A binder at this site has to cover exposed hydrophobic side chains on β-strands while accommodating the charged and polar groups among them, many of them acidic. The target is the ATP synthase epsilon chain from a candidate-phylum bacterium, and the binder is a nanobody.

Target sequence: MSHAKGQRFRFMGKLHFQLVTPEKMVLDEDLDSLSCPTSLGQITILPGHVPLVANLVPGELIARSGKDERNLSVSGGFVEIRPNDQIVVLADEAEHYYEIDIQKAEEAKKRAQKAMDEAKMYSEEYAAAAAALEKSLIRLNIARKHAHRKSPITGEGVLSE

Starting nanobody: EVQLVESGGGLVQPGGSLTLSCAASGFTVGDYAMAWYRQAPGKKRELVAGIAYTGTKFYMDSVKGRFTISRDNAKNSVYLQMNSLRAEDTAVYYCARIDFGPVPGPGAQISWGQGTLVTVSS

Predicted starting complex, target first:
């Protein structure tokens, strides 16, 4: 089947989703649903959703199609729900759960906690350290929550226990 | 060819203001999402502010209330007004065109300008 250039055909019950970071397009897929961490809360987008634009906050992005589920840690950016079930997410960072290096995330957590403990309360240094800590905790939570699943690249389980 | 040329960077004192400009050629800015990113020394490039093709504006929490993005379709330009500048705002600022959807043309990608340096120092 040849592809139609410049236009996606609308399929009933599908979202047309793109996730882009400064480095690459991370996902370009048709989905049944998308769950995004936004400043308005964790929202779940289904086909027929009204147009919306919202800031993306650190958290878990969940893309579902049939039995397939993609789970990513995202931070910084925005989500735009466009007419015709088109969704675009621009994120500063996006990692599949199996790409998260738990040891490095633990080290980042410890550094952020130390910086937060050493900063004056309500300072810009305190706020930056608190944000870094939150990001590290979210990455760790996502990686550990899905640790029983096999990596699609290696076929081995993500770090267990 | 797609070109983005940033200007307006410089040295300012904390609390000061700057206006960054991004002159675009090879495309119409109103047809795309446009954004400003910044990269501080030793850090990854991060989103600062964006404007969707609809005109809807977005700001990261660190700049909200201090920075304003705008677009002038007649001049094919995008601007970033930066007020109440802080030392943490020191970075190279990049204009970006974000192509999320095809209207005849290439698939999704980000096109970057050369950057303009903003230094906030007392």
């Amino acid at each position: 089947m040849s592809h139609a250039k410049g236009q996606r055909f609308r399929f009933m019950g599908k979202l047309h989703f793109q996730l882009v970071t400064p480095e690459k397009m991370v996902l370009d897929e048709d989905l049944d649903s998308l769950s995004c961490p936004t400043s308005l809360g964790q929202i779940t987008i289904l086909p027929g959703h009204v147009p919306l634009v919202a800031n993306l906050v650190p958290g878990e992005l969940i893309a579902r199609s049939g039995k397939d589920e993609r789970n990513l840690s995202v931070s910084g950016g925005f989500v735009e729900i466009r007419p015709n079930d088109q969704i675009v997410v621009l994120a500063d960072e996006a990692e599949h759960y199996y790409e998260i290096d738990i040891q490095k995330a633990e080290e980042a957590k410890k550094r952020a906690q130390k910086a937060m403990d050493e900063a004056k309360m309500y300072s810009e240094e305190y706020a930056a350290a608190a944000a870094a800590l939150e990001k590290s905790l979210i990455r760790l939570n996502i990686a550990r929550k899905h640790a029983h699943r096999k990596s699609p690249i290696t076929g081995e389980g993500v770090l267990s226990e | 060819e797609v070109q983005l040329v940033e200007s307006g960077g410089g040295l300012v004192q904390p609390g000061g203001s700057l206006t960054l400009s991004c002159a675009a050629s090879g495309f119409t800015v109103g047809d795309y999402a446009m954004a400003w990113y910044r990269q501080a020394p030793g850090k990854k490039r991060e989103l600062v502010a964006g404007i969707a093709y609809t005109g809807t504006k977005f700001y990261m929490d660190s700049v909200k209330g201090r920075f304003t993005i705008s677009r002038d379709n007649a001049k094919n330009s995008v601007y970033l007004q930066m007020n109440s500048l802080r030392a943490e705002d020191t970075a190279v600022y990049y204009c970006a065109r974000i192509d999320f959807g095809p209207v005849p043309g290439p698939g999704a990608q980000i096109s970057w300008g050369q950057g303009t340096l903003v230094t906030v120092s007392s």

Numbering is sequential along each chain and follows no antibody scheme. All structures and binding outcomes here are computed, not measured. Each round makes swaps in the baseline, the best nanobody so far.

## Round 1: G105F

Gly105, in the binder's CDR3, has no steady contact with the target. The thing to know about G105F is that it leaves the predicted interaction about the same. Phe105 finds no partner either, which probably explains the indifference, although binder Tyr53 now touches target Glu80. The baseline stays.

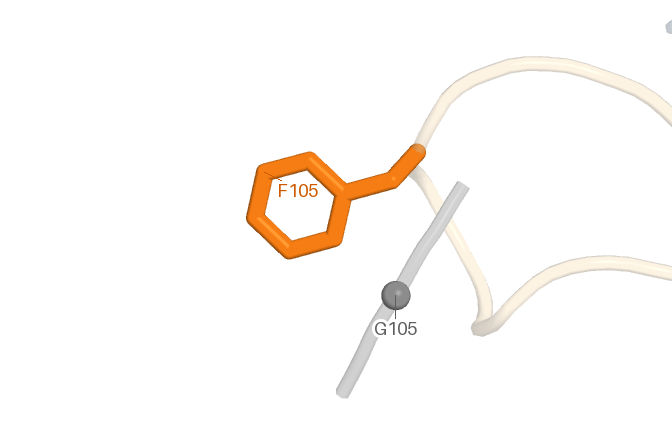
G105F, with the old binder laid onto the new pose and no target residue near enough to draw; close-ups show old side chains gray, new ones orange and target residues blue. In every panel, a dashed line is a polar contact in that particular model; the text goes by what most predictions agree on, which may be fewer bonds.

## Round 2: F100S and I110H

In CDR3, Phe100 rests against target Val88 and Ile110 against target Val20. The binder bearing F100S and I110H is predicted to stick far worse than the baseline. It has no reliable pose and is dropped. Polar replacements probably cover the valines poorly, but the two effects cannot be separated.

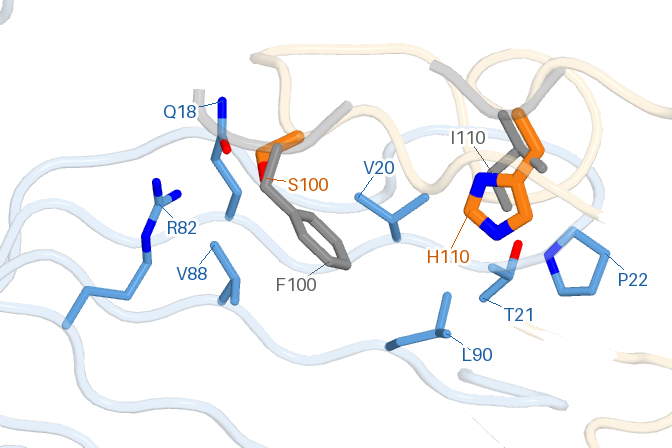
F100S and I110H, laid onto the earlier pose, with target Val20, Val88 and Leu90.

## Round 3: I98W and G101Q

CDR3's Ile98 contacts target Leu90, while Gly101 has no regular partner. The I98W and G101Q variant is modelled as a far weaker binder than the baseline. No convincing placement emerges, and neither swap is kept. Tryptophan may crowd the interface, or the loop may need glycine's flexibility.

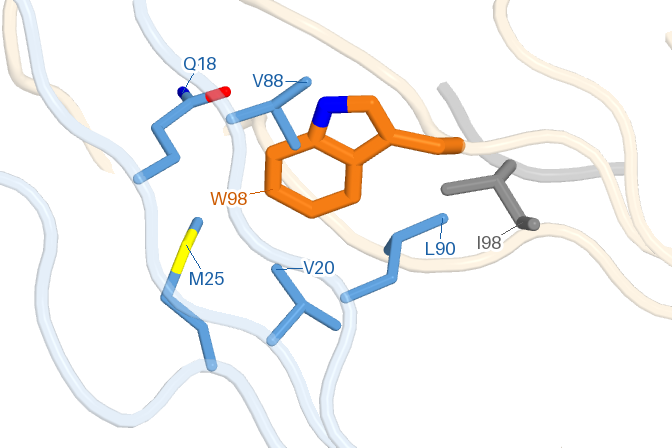
I98W beside target Val20, Val88 and Leu90.

## Round 4: Y53R and Y59H

In CDR2, Tyr53 lies against target Arg82, and Tyr59 has a backbone hydrogen bond with target Asn55. Together, Y53R and Y59H greatly weaken the predicted interaction. The pose is uncertain, so repulsion between the arginines is only one possibility, and His59 may contribute. The baseline stands.

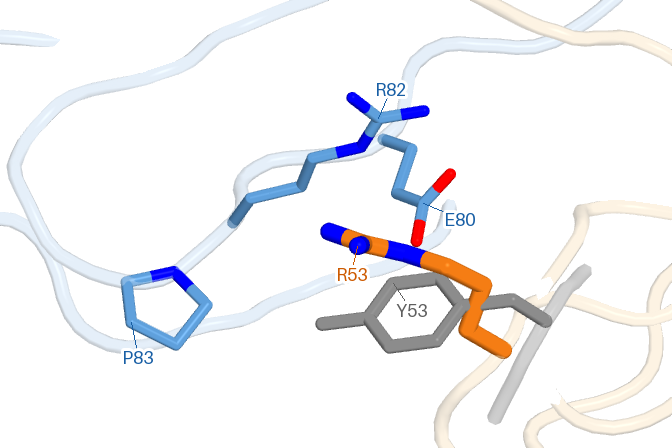
Y53R near target Glu80, Arg82 and Pro83.

## Round 5: D99P

Asp99 in CDR3 makes no lasting target contact. The binder bearing D99P is expected to stick better and becomes the baseline.

Pro99 only grazes target Gln18, Val20 and Val88, but binder Gly101 gains a backbone hydrogen bond with that glutamine. Binder Leu47 and Phe100 lose contact with target Phe78 and Val88, respectively. Proline may help by restricting the loop's shape and removing a charge near hydrophobic surface.

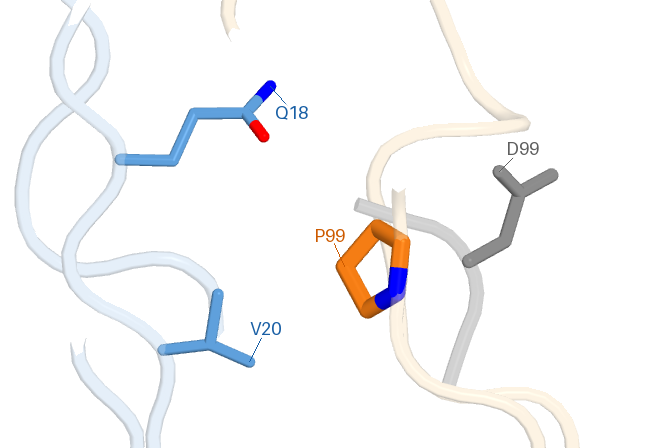
D99P beside target Gln18 and Val20.

## Round 6: Y53L and P99D

Tyr53 touches target Arg82 and Pro83, and Pro99 skims target Gln18, Val20 and Val88. The Y53L and P99D variant is computed to be neither clearly stronger nor weaker, so the baseline stays.

Leu53 still meets target Arg82, Asp99 has no partner, and binder Gly101 loses its hydrogen bond. Binder Phe100 picks up target Val88 and Leu90, and binder Lys44 reaches target Glu93. Leucine may offset the loss of proline, but it is not tested alone.

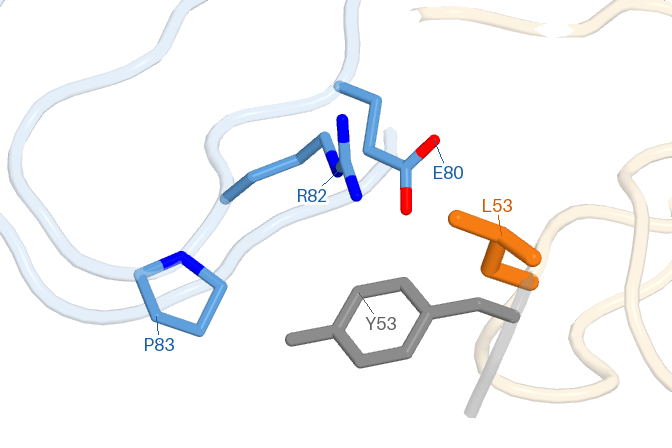
Y53L with target Glu80, Arg82 and Pro83.

## Round 7: T54S

Thr54 in CDR2 has no consistent target partner. T54S strengthens the predicted interaction and is carried forward. Ser54 and its neighbor Tyr53 both gain backbone hydrogen bonds with target Glu80. Removing threonine's methyl group plausibly lets the loop settle against this acid.

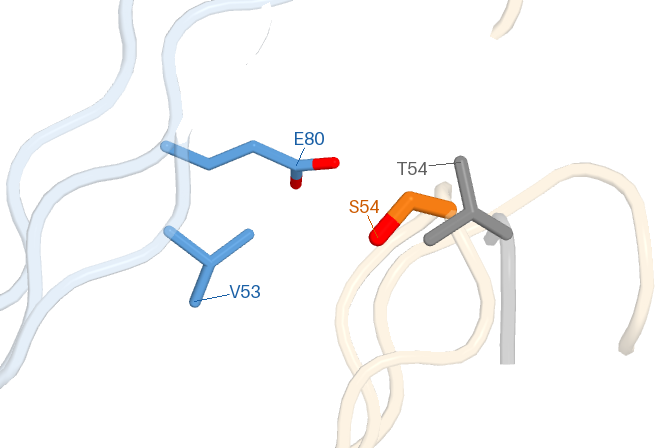
T54S beside target Val53 and Glu80.

## Round 8: F100Y

Phe100 now sits against target Gln18, Val20 and Val88, with a backbone hydrogen bond to target Arg82. The binder bearing F100Y is predicted to stick about as well as the baseline, which is retained.

Tyr100 only brushes target Gln18 and Arg82. Binder Pro102 gains contact with target Gln86, while binder Met60 leaves target Gly77. These shifts do not clearly explain the tie.

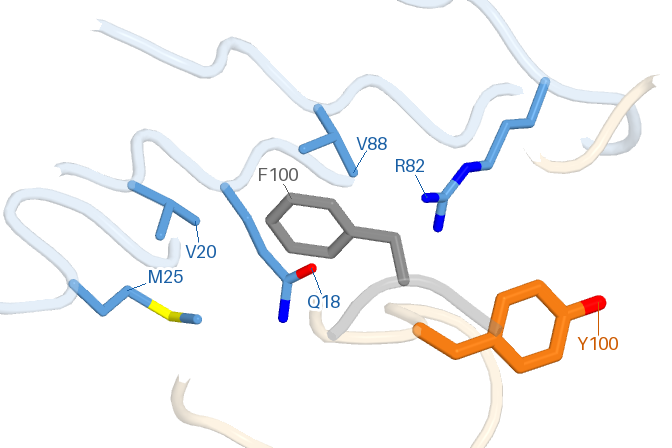
F100Y among target Gln18, Val20, Arg82 and Val88.

## Round 9: P102R and P104S

Neither of these CDR3 prolines steadily touches the target. Built from the baseline, the P102R and P104S variant is the stronger predicted binder, and both swaps are kept.

Arg102 lies against target Asp28 and forms salt bridges with it and target Asp30, while Ser104 stays free. Charge pairing is a likely explanation, though this round cannot apportion credit.

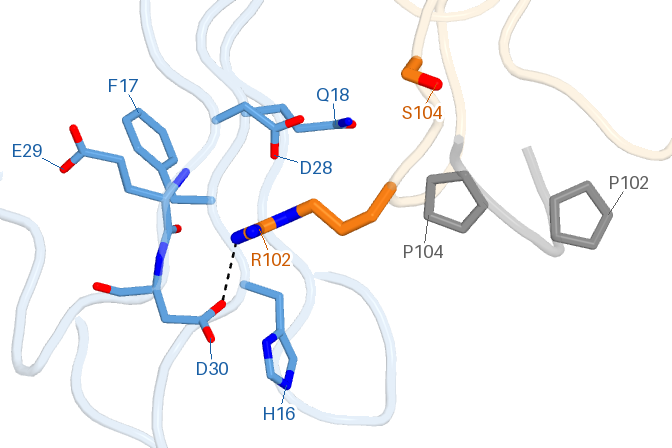
P102R and P104S near target Asp28, Glu29 and Asp30, with the old binder laid onto the new pose.

## Round 10: A52F

Ala52 in CDR2 nestles against target Glu80. The thing to know about A52F is that it sharply weakens the modelled interaction.

Phe52 touches target Val53, Phe78 and Glu80. Binder Leu47 shifts from target Gly77 to Phe78, and binder Phe100 reaches target Gln86. The ring probably needs more room than is available, displacing the binder despite the added contacts. Alanine stays.

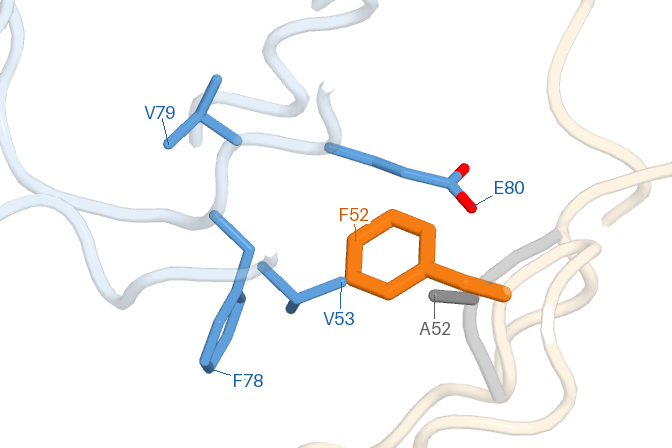
A52F with target Val53, Phe78 and Glu80.

## Round 11: Y53E

Tyr53 leans on target Arg82 and has a backbone hydrogen bond with target Glu80. The binder bearing Y53E is expected to stick worse and is set aside.

Glu53 forms a salt bridge with target Arg82 but sits close to target Glu80, which loses its hydrogen bonds with binder positions 53 and 54. Repulsion and the lost bonds appear to outweigh the new ion pair.

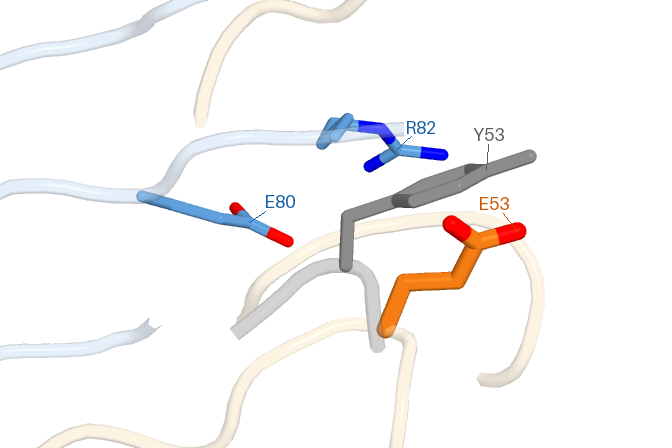
Y53E beside target Glu80 and Arg82.

## Round 12: Y53W and S54K

Tyr53 and Ser54 both have backbone hydrogen bonds with target Glu80, and the tyrosine also contacts target Arg82. The Y53W and S54K variant is a weaker predicted binder than the baseline and is not kept.

Trp53 hydrogen-bonds to target Glu80 and touches target Arg82 and Pro83, whereas Lys54 has no stable partner. Losing serine's bond may matter, but either swap could be responsible.

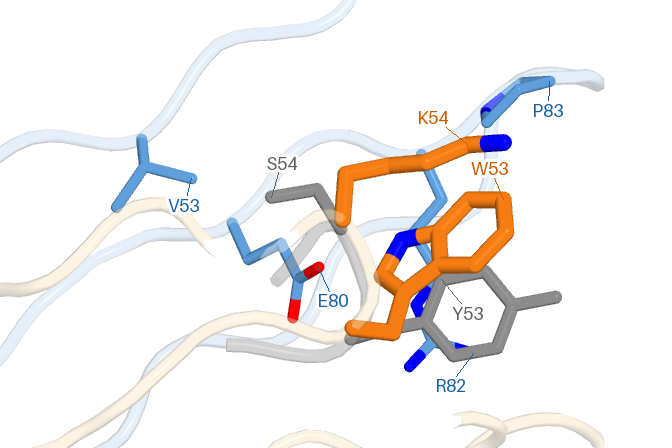
Y53W and S54K with target Val53, Glu80, Arg82 and Pro83.

## Round 13: A108G

Ala108 in CDR3 makes glancing contact with target Met25. A108G leaves the computed interaction essentially alone. Gly108 keeps that light touch, suggesting that the methyl group contributes little, although binder Arg102 loses its salt bridge with target Asp30. The baseline keeps alanine.

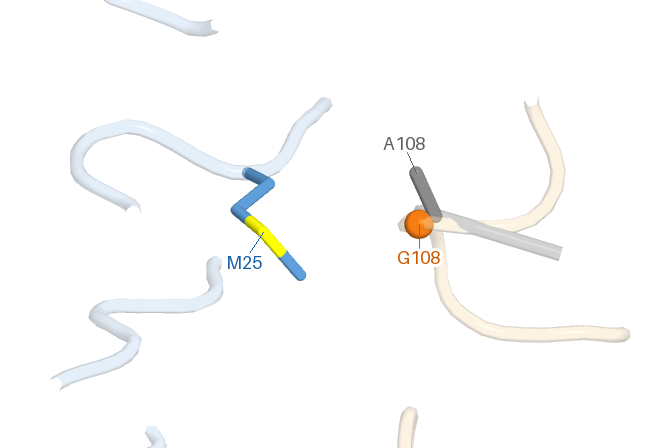
A108G beside target Met25.

## Round 14: A108G and Q109Y

Ala108 grazes target Met25, and its neighbor Gln109 has no steady partner. The binder bearing A108G and Q109Y is predicted to stick far worse and is dropped.

Gly108 still skims target Met25. Tyr109 contacts target Val20, Glu23, Lys24 and Met25 and hydrogen-bonds to the target backbone from Thr21 through Lys24. Since A108G alone is neutral, tyrosine is implicated, at least alongside glycine. Its extensive contacts do not explain the loss.

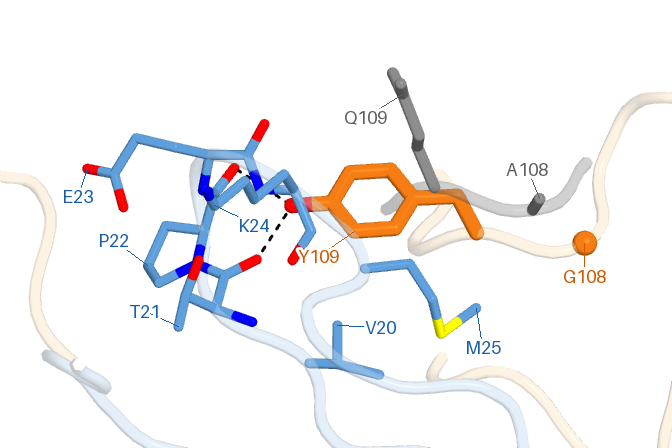
A108G and Q109Y along target Val20 through Met25.

## Round 15: R102G

Arg102 pairs with target Asp28 and Asp30. The R102G variant is modelled as much the weaker binder, so arginine stays. Gly102 loses both salt bridges and only just reaches target Gln86. With binder Ser104 unchanged, this isolates the importance of Arg102, probably through charge pairing, though glycine may also loosen the loop.

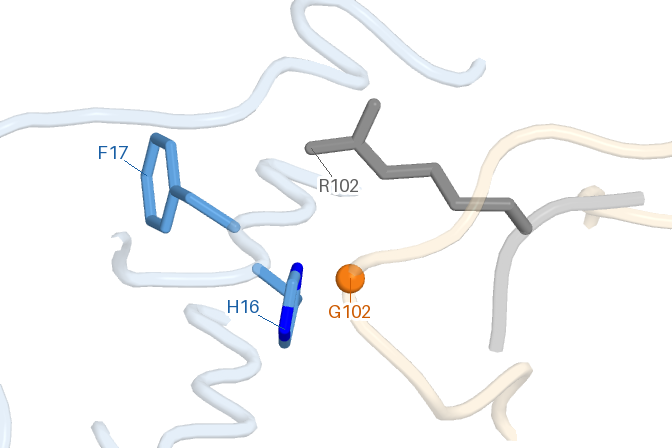
R102G near target His16 and Phe17, with the old binder laid onto the new pose.

## Round 16: A52K

Ala52 sits against target Glu80. A52K greatly weakens the predicted interaction and is not adopted. No dependable pose results. Lysine could in principle pair with the acid, but as with phenylalanine, size is the likely obstacle.

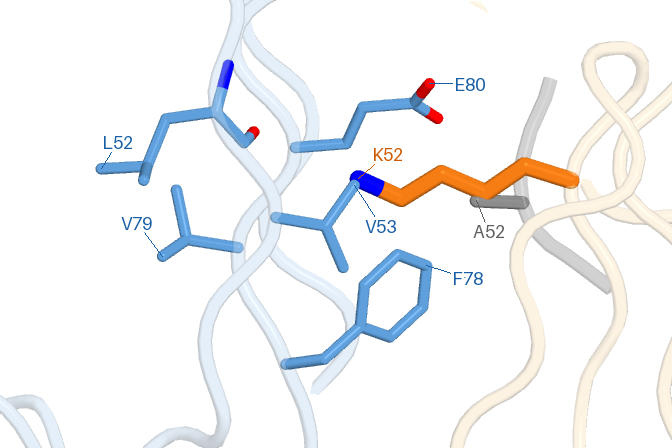
A52K, laid onto the earlier pose, with target Val53, Phe78 and Glu80.

## What the predictions favor

The best design in the series carries T54S, D99P, P102R and P104S. It is predicted to bind far better than the start, with a confidently modelled interface.

Final nanobody: EVQLVESGGGLVQPGGSLTLSCAASGFTVGDYAMAWYRQAPGKKRELVAGIAYSGTKFYMDSVKGRFTISRDNAKNSVYLQMNSLRAEDTAVYYCARIPFGRVSGPGAQISWGQGTLVTVSS

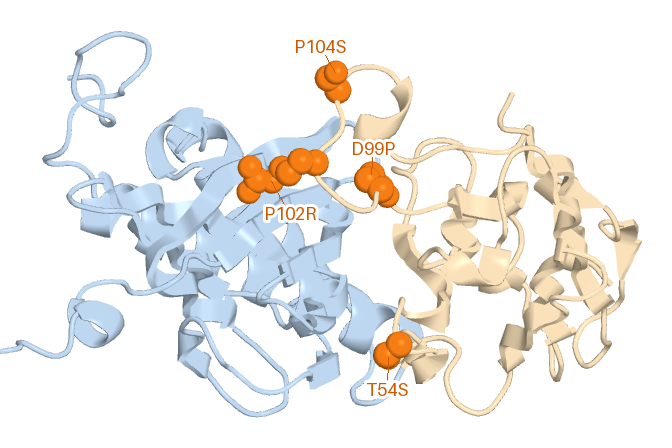
The final complex, with the target pale blue, the binder pale orange and side chains that differ from the start as orange spheres.

The predictions favor hydrophobic cover over the target's strands. In CDR3, Ile98 covers target Leu90, Pro99 and Ile110 meet target Val20, and Phe100, where tyrosine is also tolerated, lies against target Arg82. Binder Phe58 contacts target Phe78. The framework adds Tyr37 and Trp112 on target Pro22, Leu47 and Met60 on target Gly77, and Lys44 paired with target Glu93, though neither these binder positions nor Phe58 are varied.

Around that surface, the predictions favor arginine at binder position 102, facing target Asp28 and Asp30, and a backbone hydrogen bond between binder Gly101 and target Gln18. CDR2 fares best with small residues, Ala52 and Ser54, flanking an uncharged residue at 53, so that the loop can hydrogen-bond to target Glu80.

They disfavor bulk at binder position 52, an acid at 53, polar replacements at 100 and 110 together, and probably tyrosine at 109. Extra contacts alone are a poor guide to predicted binding at this site.